# Mutations in a minibinder against a DnaB-like N-terminal domain

The target is a DNA helicase DnaB-like N-terminal domain-containing protein from unclassified Acidobacteriota.

Target sequence: MPTREEILATEAKVLQAMCAGTPEGTVWDQGMLLLGAYPFQDVIHQLIFDTLQEINTDLPAVIRQQLAARLTRKGFPAVDTEKFLAASVLAGEEAVALMKKLREWSRGEVRPDATVR

Starting binder sequence: SEQFEAQLRQVEELYRQFAAFIEEEKAEFRRAQRQSGALARQVAEDIEEKKRGFSDFIGKTLRRMAANQ

Folding the sequences together gives this model.
């Protein structure tokens, strides 16, 4: 099992990759598909992802323009977005692989609710 | 659990940040009220929208945390 630190770092990397995007929108599309039901362990990561869903575009310039403003309108003006808007160093394939790891790791939990396992 | 405690600390910090933010927004309401009723109503509506957004997200977060226990 991965450490919590490794999970949180991976969550941040996939969010950075979704914000940076690709011209084809492949990372965005895969992020919405693979992580739509993924329970982010970091509360801020979950908030960022929910906000990205609301923006509902794969265009990095629009995401950069709107992320902080939308968080403010939702009642979260103090959330630091700079970390997630920083340039991603991941290739699109690497980002998708990390998204799949997050899902796999979440499914490996002994008790994701009180009745499983 | 370590995850639950960490998430709870994050939720508590978000509440603290929100309370401070709302106090600043109330100051804006008072300034707007001195200028005009229409502006004050707009600011009050914005405050209520922010409260709803915050409550909705926090409620979802707490339910997710409970389900993960």
């Amino acid at each position: 099992m991965p450490t919590r630190e490794e999970i949180l770092a991976t969550e941040a990397k996939v969010l950075q990759a979704m914000c940076a995007g690709t011209p084809e929108g492949t990372v965005w599309d895969q992020g919405m598909l693979l992580l739509g039901a993924y329970p982010f362990q970091d509360v801020i990561h979950q908030l960022i992802f929910d906000t990205l869903q609301e923006i509902n575009t794969d265009l990095p310039a629009v995401i950069r323009q709107q992320l902080a403003a939308r968080l403010t309108r939702k009642g979260f003006p103090a959330v630091d977005t700079e970390k997630f808007l920083a340039a991603s160093v991941l290739a699109g394939e690497e980002a998708v692989a990390l998204m799949k790891k997050l899902r796999e790791w979440s499914r490996g939990e002994v008790r994701p609710d009180a009745t499983v396992r | 659990s370590e995850q639950f405690e960490a998430q709870l600390r994050q939720v508590e910090e978000l509440y603290r940040q929100f309370a401070a933010f709302i106090e600043e927004e109330k100051a804006e309401f008072r300034r707007a009220q001195r200028q005009s009723g229409a502006l004050a109503r707009q600011v009050a509506e914005d405050i209520e929208e922010k409260k709803r957004g915050f409550s909705d997200f926090i409620g979802k977060t707490l339910r997710r945390m409970a389900a993960n226990q």

All structures and effects described here come from computational prediction, not from measurement.

1. The first candidate carries F57H in the binder's second helix. F57 has no assignable contacts, because the starting design cannot be placed reliably on the target. Predicted affinity is lower. The variant's placement is also uncertain, so the effect of the smaller, more polar ring cannot be tied to a contact.

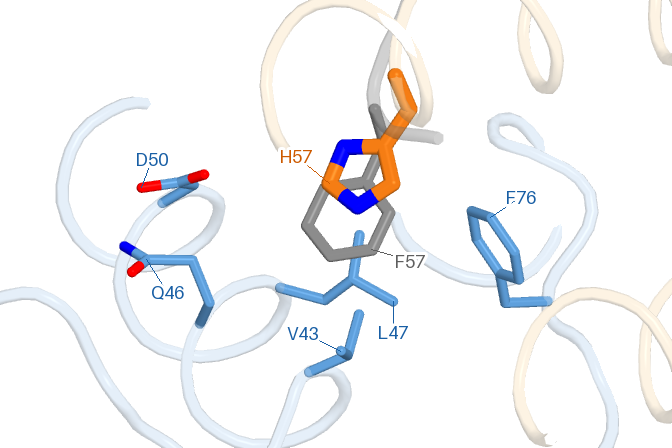
F57H near target V43, Q46, L47, D50 and F76, with the old side chain in gray, the new one in orange and target residues in blue. The close-ups each come from a single predicted structure, whose polar contacts are dashed; the text counts only contacts that most of the models share.

2. F54I/F57A replaces two phenylalanines in the second helix, neither with an established partner. The candidate is predicted to bind worse than the starting design. It finds no dependable position, and the loss of aromatic surface is only a possible cause.

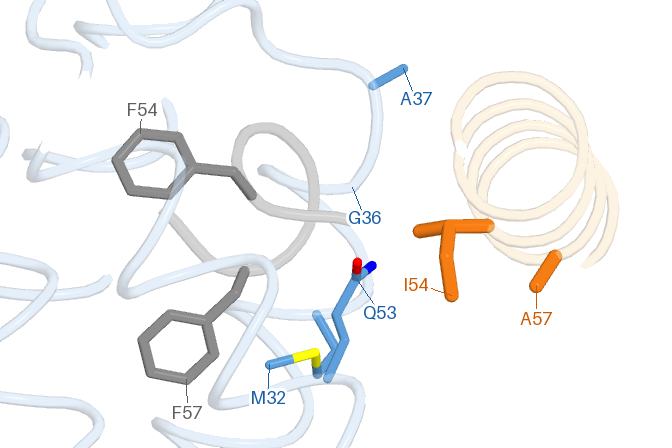
F54I/F57A with target M32, G36, A37 and Q53, the old binder overlaid on the new pose.

3. Q7L/F18Q exchanges polar and hydrophobic character at two first-helix positions whose contacts are undefined. The modelled interface deteriorates. Docking remains unresolved and offers no explanation.

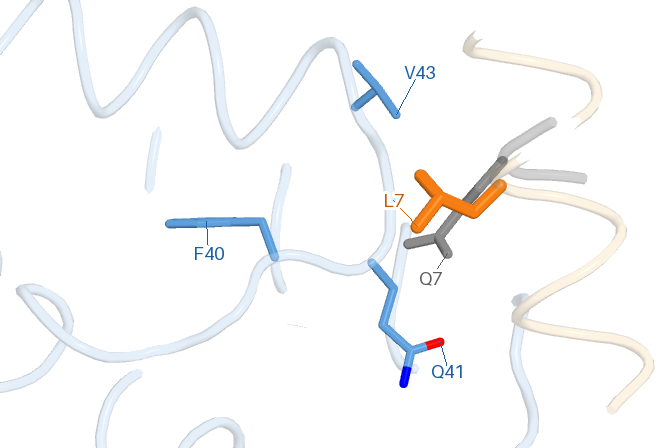
Q7L beside target F40, Q41 and V43.

4. F18I/F57N removes an aromatic ring from each helix, again at sites without known contacts. The pair is predicted to weaken binding. Without a trustworthy pose, neither mutation can be singled out.

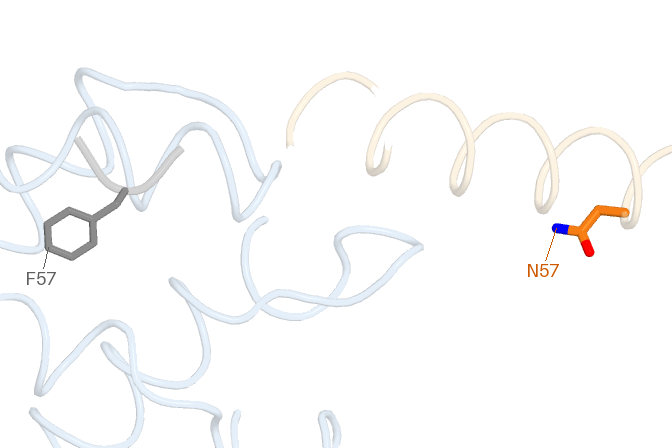
F57N, with the old binder overlaid on the new pose and no target residue near enough to draw.

5. N68W puts a large ring near the binder's C-terminus, where N68 has no defined partner. Predicted affinity is lower, and the starting design remains the best so far. The added hydrophobic surface does not settle the binder on the target.

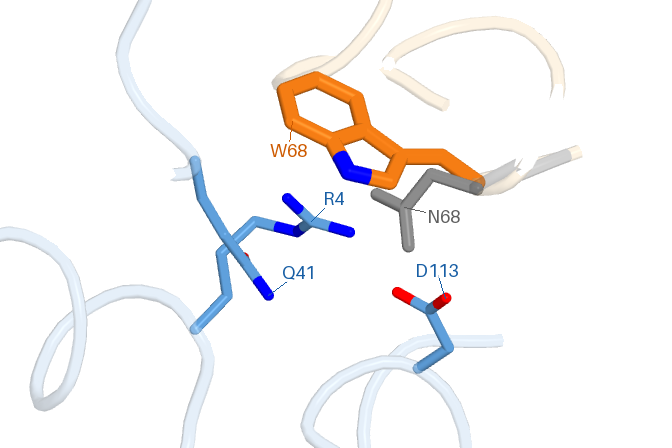
N68W with target R4, Q41 and D113, the old binder overlaid on the new pose.

6. Q3R/Q42E replaces a glutamine in each helix of the still unplaced binder. The modelled interface improves, and this becomes the best design so far. A credible pose emerges, in which binder R3 hydrogen-bonds to the backbone of target P39, lies against Q41 and forms a salt bridge with E109. Binder E42 makes no persistent contact. The long, charged arginine may be the anchor, although the two mutations are not tested separately.

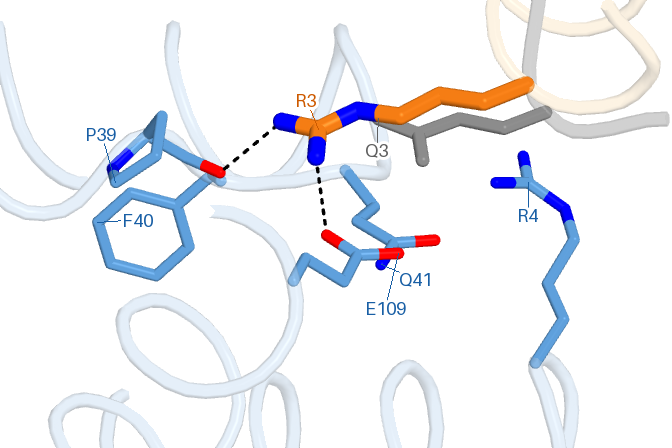
Q3R among target R4, P39, F40, Q41 and E109.

7. A6V/F21N alters the first helix, where A6 grazes target R4 and F21 rests on the target loop at G75 and P77. The candidate is predicted to bind worse. The pose becomes uncertain, plausibly because a small polar asparagine cannot cover the glycine and proline as a ring does. V6 may also contribute.

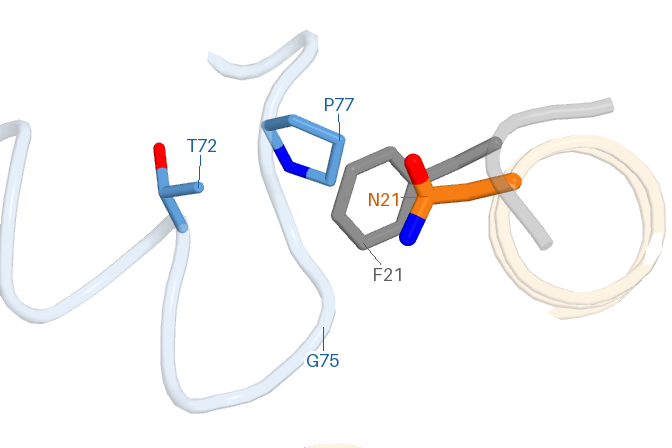
F21N near target T72, G75 and P77.

8. F21L/E49Q changes the same phenylalanine over target G75 and P77, along with a glutamate that only brushes target R73. Predicted affinity is essentially unchanged, and the pair is not kept. L21 retains both loop contacts, Q49 leans on R73, and binder K50 shifts from R73 to G75. A branched hydrophobic side chain appears adequate at position 21, at least alongside Q49.

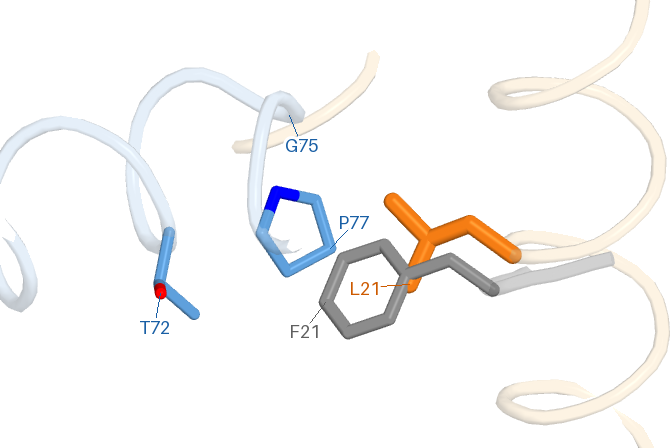
F21L beside target T72, G75 and P77.

9. F4R/N68Q changes both ends of the binder. F4 has no lasting target contact, and N68 just reaches target P39. The pair is predicted to strengthen binding and is carried forward. Neither new residue holds a steady contact, so the contacts do not explain the gain.

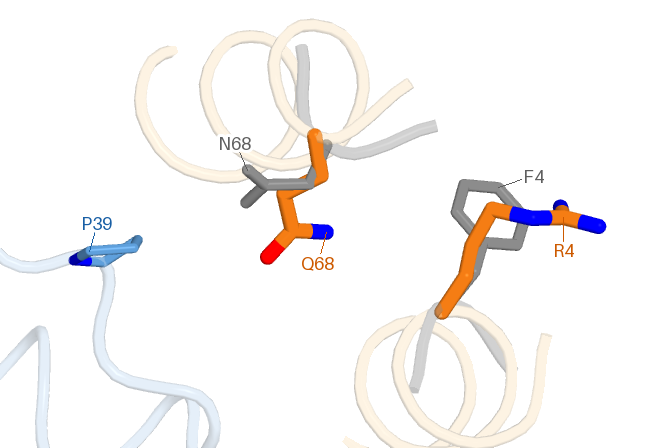
F4R/N68Q, with target P39 drawn.

10. K50Y replaces a second-helix lysine that, in the best design so far, lies against target T72 and G75. The modelled interface improves greatly, and the mutation is kept. Y50 sits against target R73. An aromatic ring is a good partner for arginine, and the change also removes a positive charge near target R73 and K74. Both effects probably help.

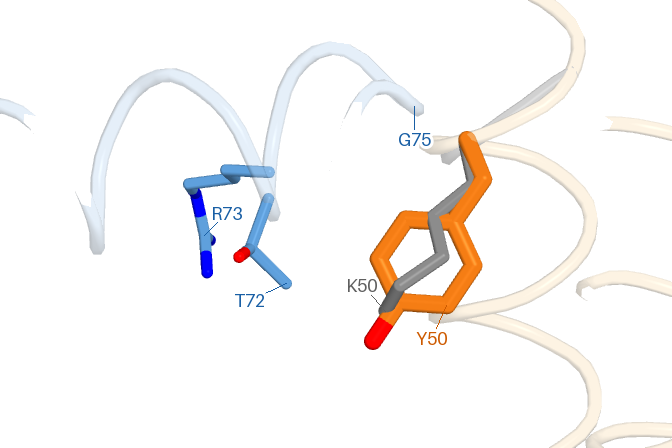
K50Y with target T72, R73 and G75.

11. E45Q/Y50R changes a glutamate with no steady contact and the tyrosine next to target R73. Predicted affinity is much lower. Q45 stays clear of the target, while R50 hydrogen-bonds to the T72 backbone and touches T72, R73 and G75. Binder F21 also reaches G75. These contacts evidently do not compensate, perhaps because both mutations make the binder more positive near a basic patch.

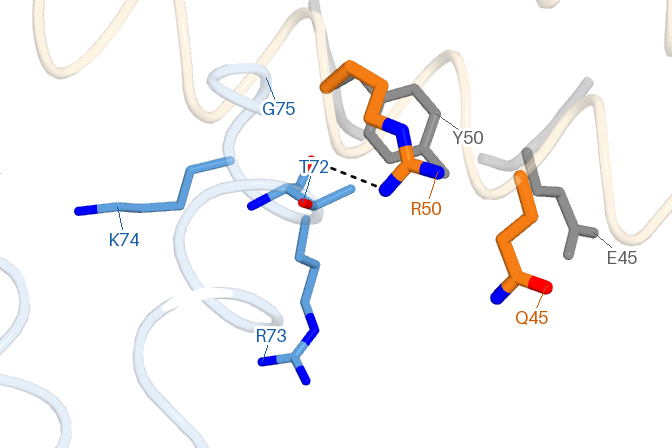
E45Q/Y50R with target T72, R73, K74 and G75.

12. Q7L/R64F replaces two polar interface residues. Binder Q7 hydrogen-bonds to the backbone of target Q41 and contacts Q41 and V43, while binder R64 lies along target Q46 and forms a salt bridge with D50. The candidate is predicted to bind far worse. No reliable pose remains. Neither hydrophobic replacement can supply the original polar bond, which probably matters, though their shares are unknown.

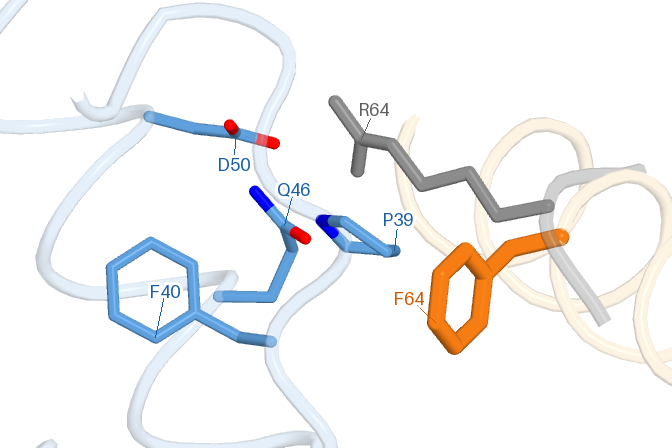
R64F with target P39, F40, Q46 and D50, the variant overlaid on the earlier design's pose.

13. F57L/Q68Y alters the second helix, where F57 nestles among target V43, Q46, L47 and F76, and Q68 now grazes P39. The modelled interface deteriorates sharply. The binder loses its defined placement. Leucine may be too small to fill this largely hydrophobic site, consistent with the earlier replacements of F57, but Y68 could share the responsibility.

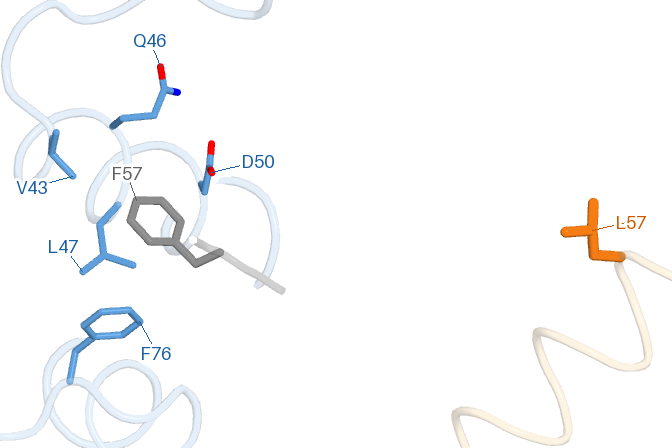
F57L with target V43, Q46, L47, D50 and F76, the variant overlaid on the earlier design's pose.

14. F21M replaces the ring that rests on target P77. This single mutation is predicted to weaken binding severely. M21 nevertheless touches G75 and P77, binder Q10 gains contact with target D42, and binder Y50 reaches T72. The contacts do not account for the loss. Flexible methionine may support the loop less well than phenylalanine or branched leucine, although leucine was tested in an earlier background.

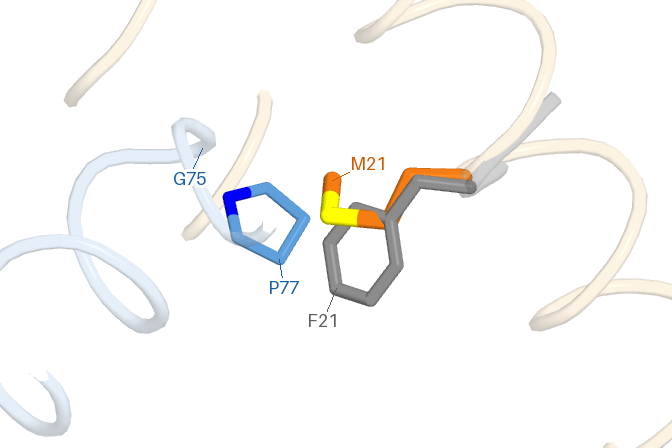
F21M beside target G75 and P77.

15. R3H/Q68Y changes the arginine that bonds to the target P39 backbone and lies against Q41, together with the glutamine at the fringe of P39. Predicted affinity is lower. H3 contacts and hydrogen-bonds to target R4 and Q41, while Y68 has no stable partner. The shorter histidine gives up the backbone bond, a possible cause. Because the pose survives with Y68 here, F57L is the likelier source of the disruption in candidate 13.

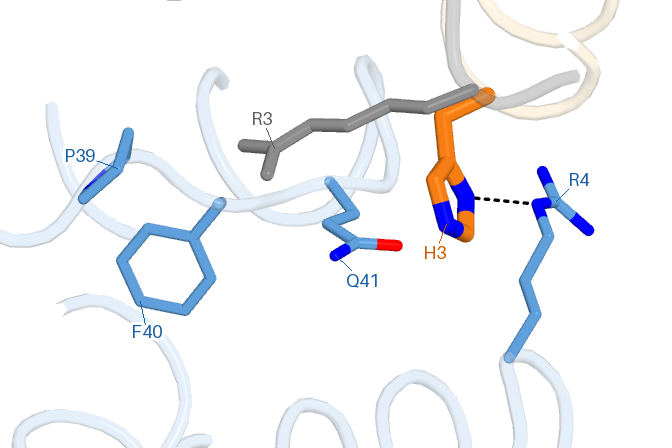
R3H with target R4, P39, F40 and Q41.

16. E49G/F54A removes two side chains from the second helix. E49 lies against target R73 and forms a salt bridge with it, while F54 contacts target F76 and shares a backbone hydrogen bond with K74. Predicted affinity stays about the same, and the pair is not adopted. G49 scarcely reaches R73, but A54 keeps both interactions, as the backbone bond needs no ring. Binder V11, F18 and F21 gain contacts with target V43, F76 and G75, respectively, which may offset the losses.

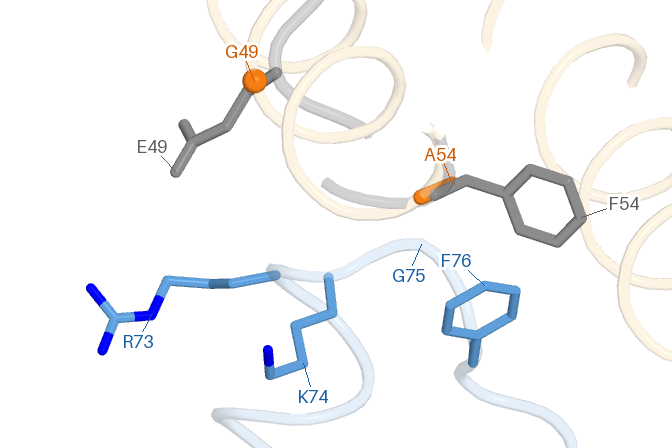
E49G/F54A with target R73, K74, G75 and F76.

17. L14F/T61A enlarges a first-helix residue seated against target I44 and F76 and shrinks a second-helix residue touching V43. The candidate is predicted to bind much worse. Its placement is no longer dependable. Phenylalanine may crowd a site that fits leucine, or alanine may leave V43 poorly covered.

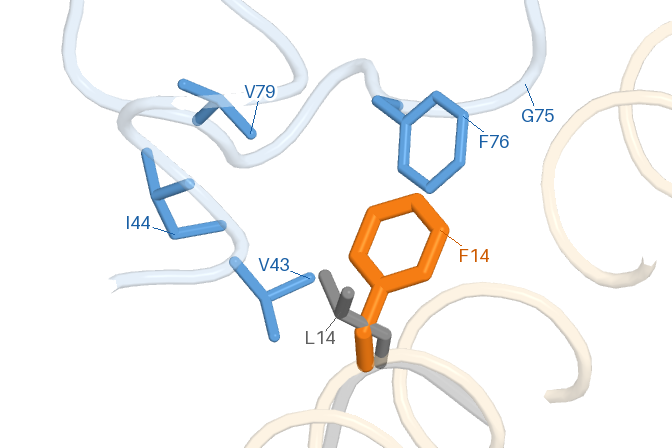
L14F with target V43, I44, G75, F76 and V79, the variant overlaid on the earlier design's pose.

The best design overall is candidate 10, which carries Q3R/F4R/Q42E/K50Y/N68Q. It has a confidently modelled interface and is predicted to bind far better than the starting design.

Final binder sequence: SERREAQLRQVEELYRQFAAFIEEEKAEFRRAQRQSGALAREVAEDIEEYKRGFSDFIGKTLRRMAAQQ

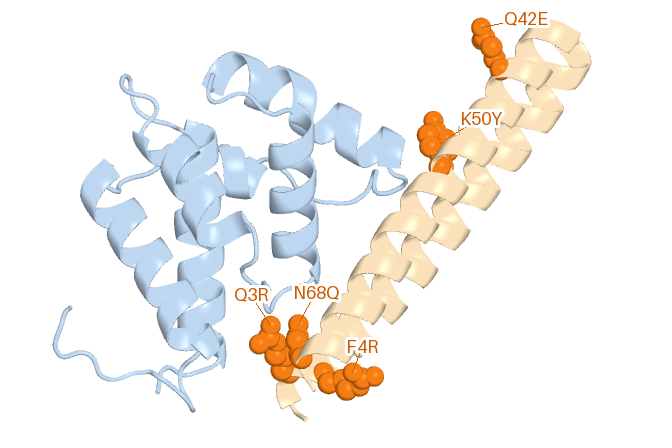
The final complex, with the target in pale blue, the binder in pale orange and side chains that differ from the start as orange spheres.

The predictions favor a two-helix binder with a hydrophobic center and polar edges. At the center, binder L14 and F57 cover target V43, I44, L47 and F76, with T61 beside V43. Binder F18 and F21 cover the target loop at G75 and P77, and position 21 appears to need phenylalanine or possibly leucine. An aromatic residue at binder position 50, against target R73, gives the clearest gain from a single mutation.

At the edges, the models favor long polar side chains: binder R3 and Q7 for the target backbone at P39 and Q41, Q10 for D42 and V43, and R64 for D50. The side chains at binder positions 49 and 54 seem dispensable when changed together. The predictions argue against methionine at 21 and a positive charge at 50. Mostly on the evidence of paired mutations, they also disfavor asparagine at 21, a smaller residue at 57, hydrophobic replacements at 7 and 64, and added bulk at 14 combined with less at 61.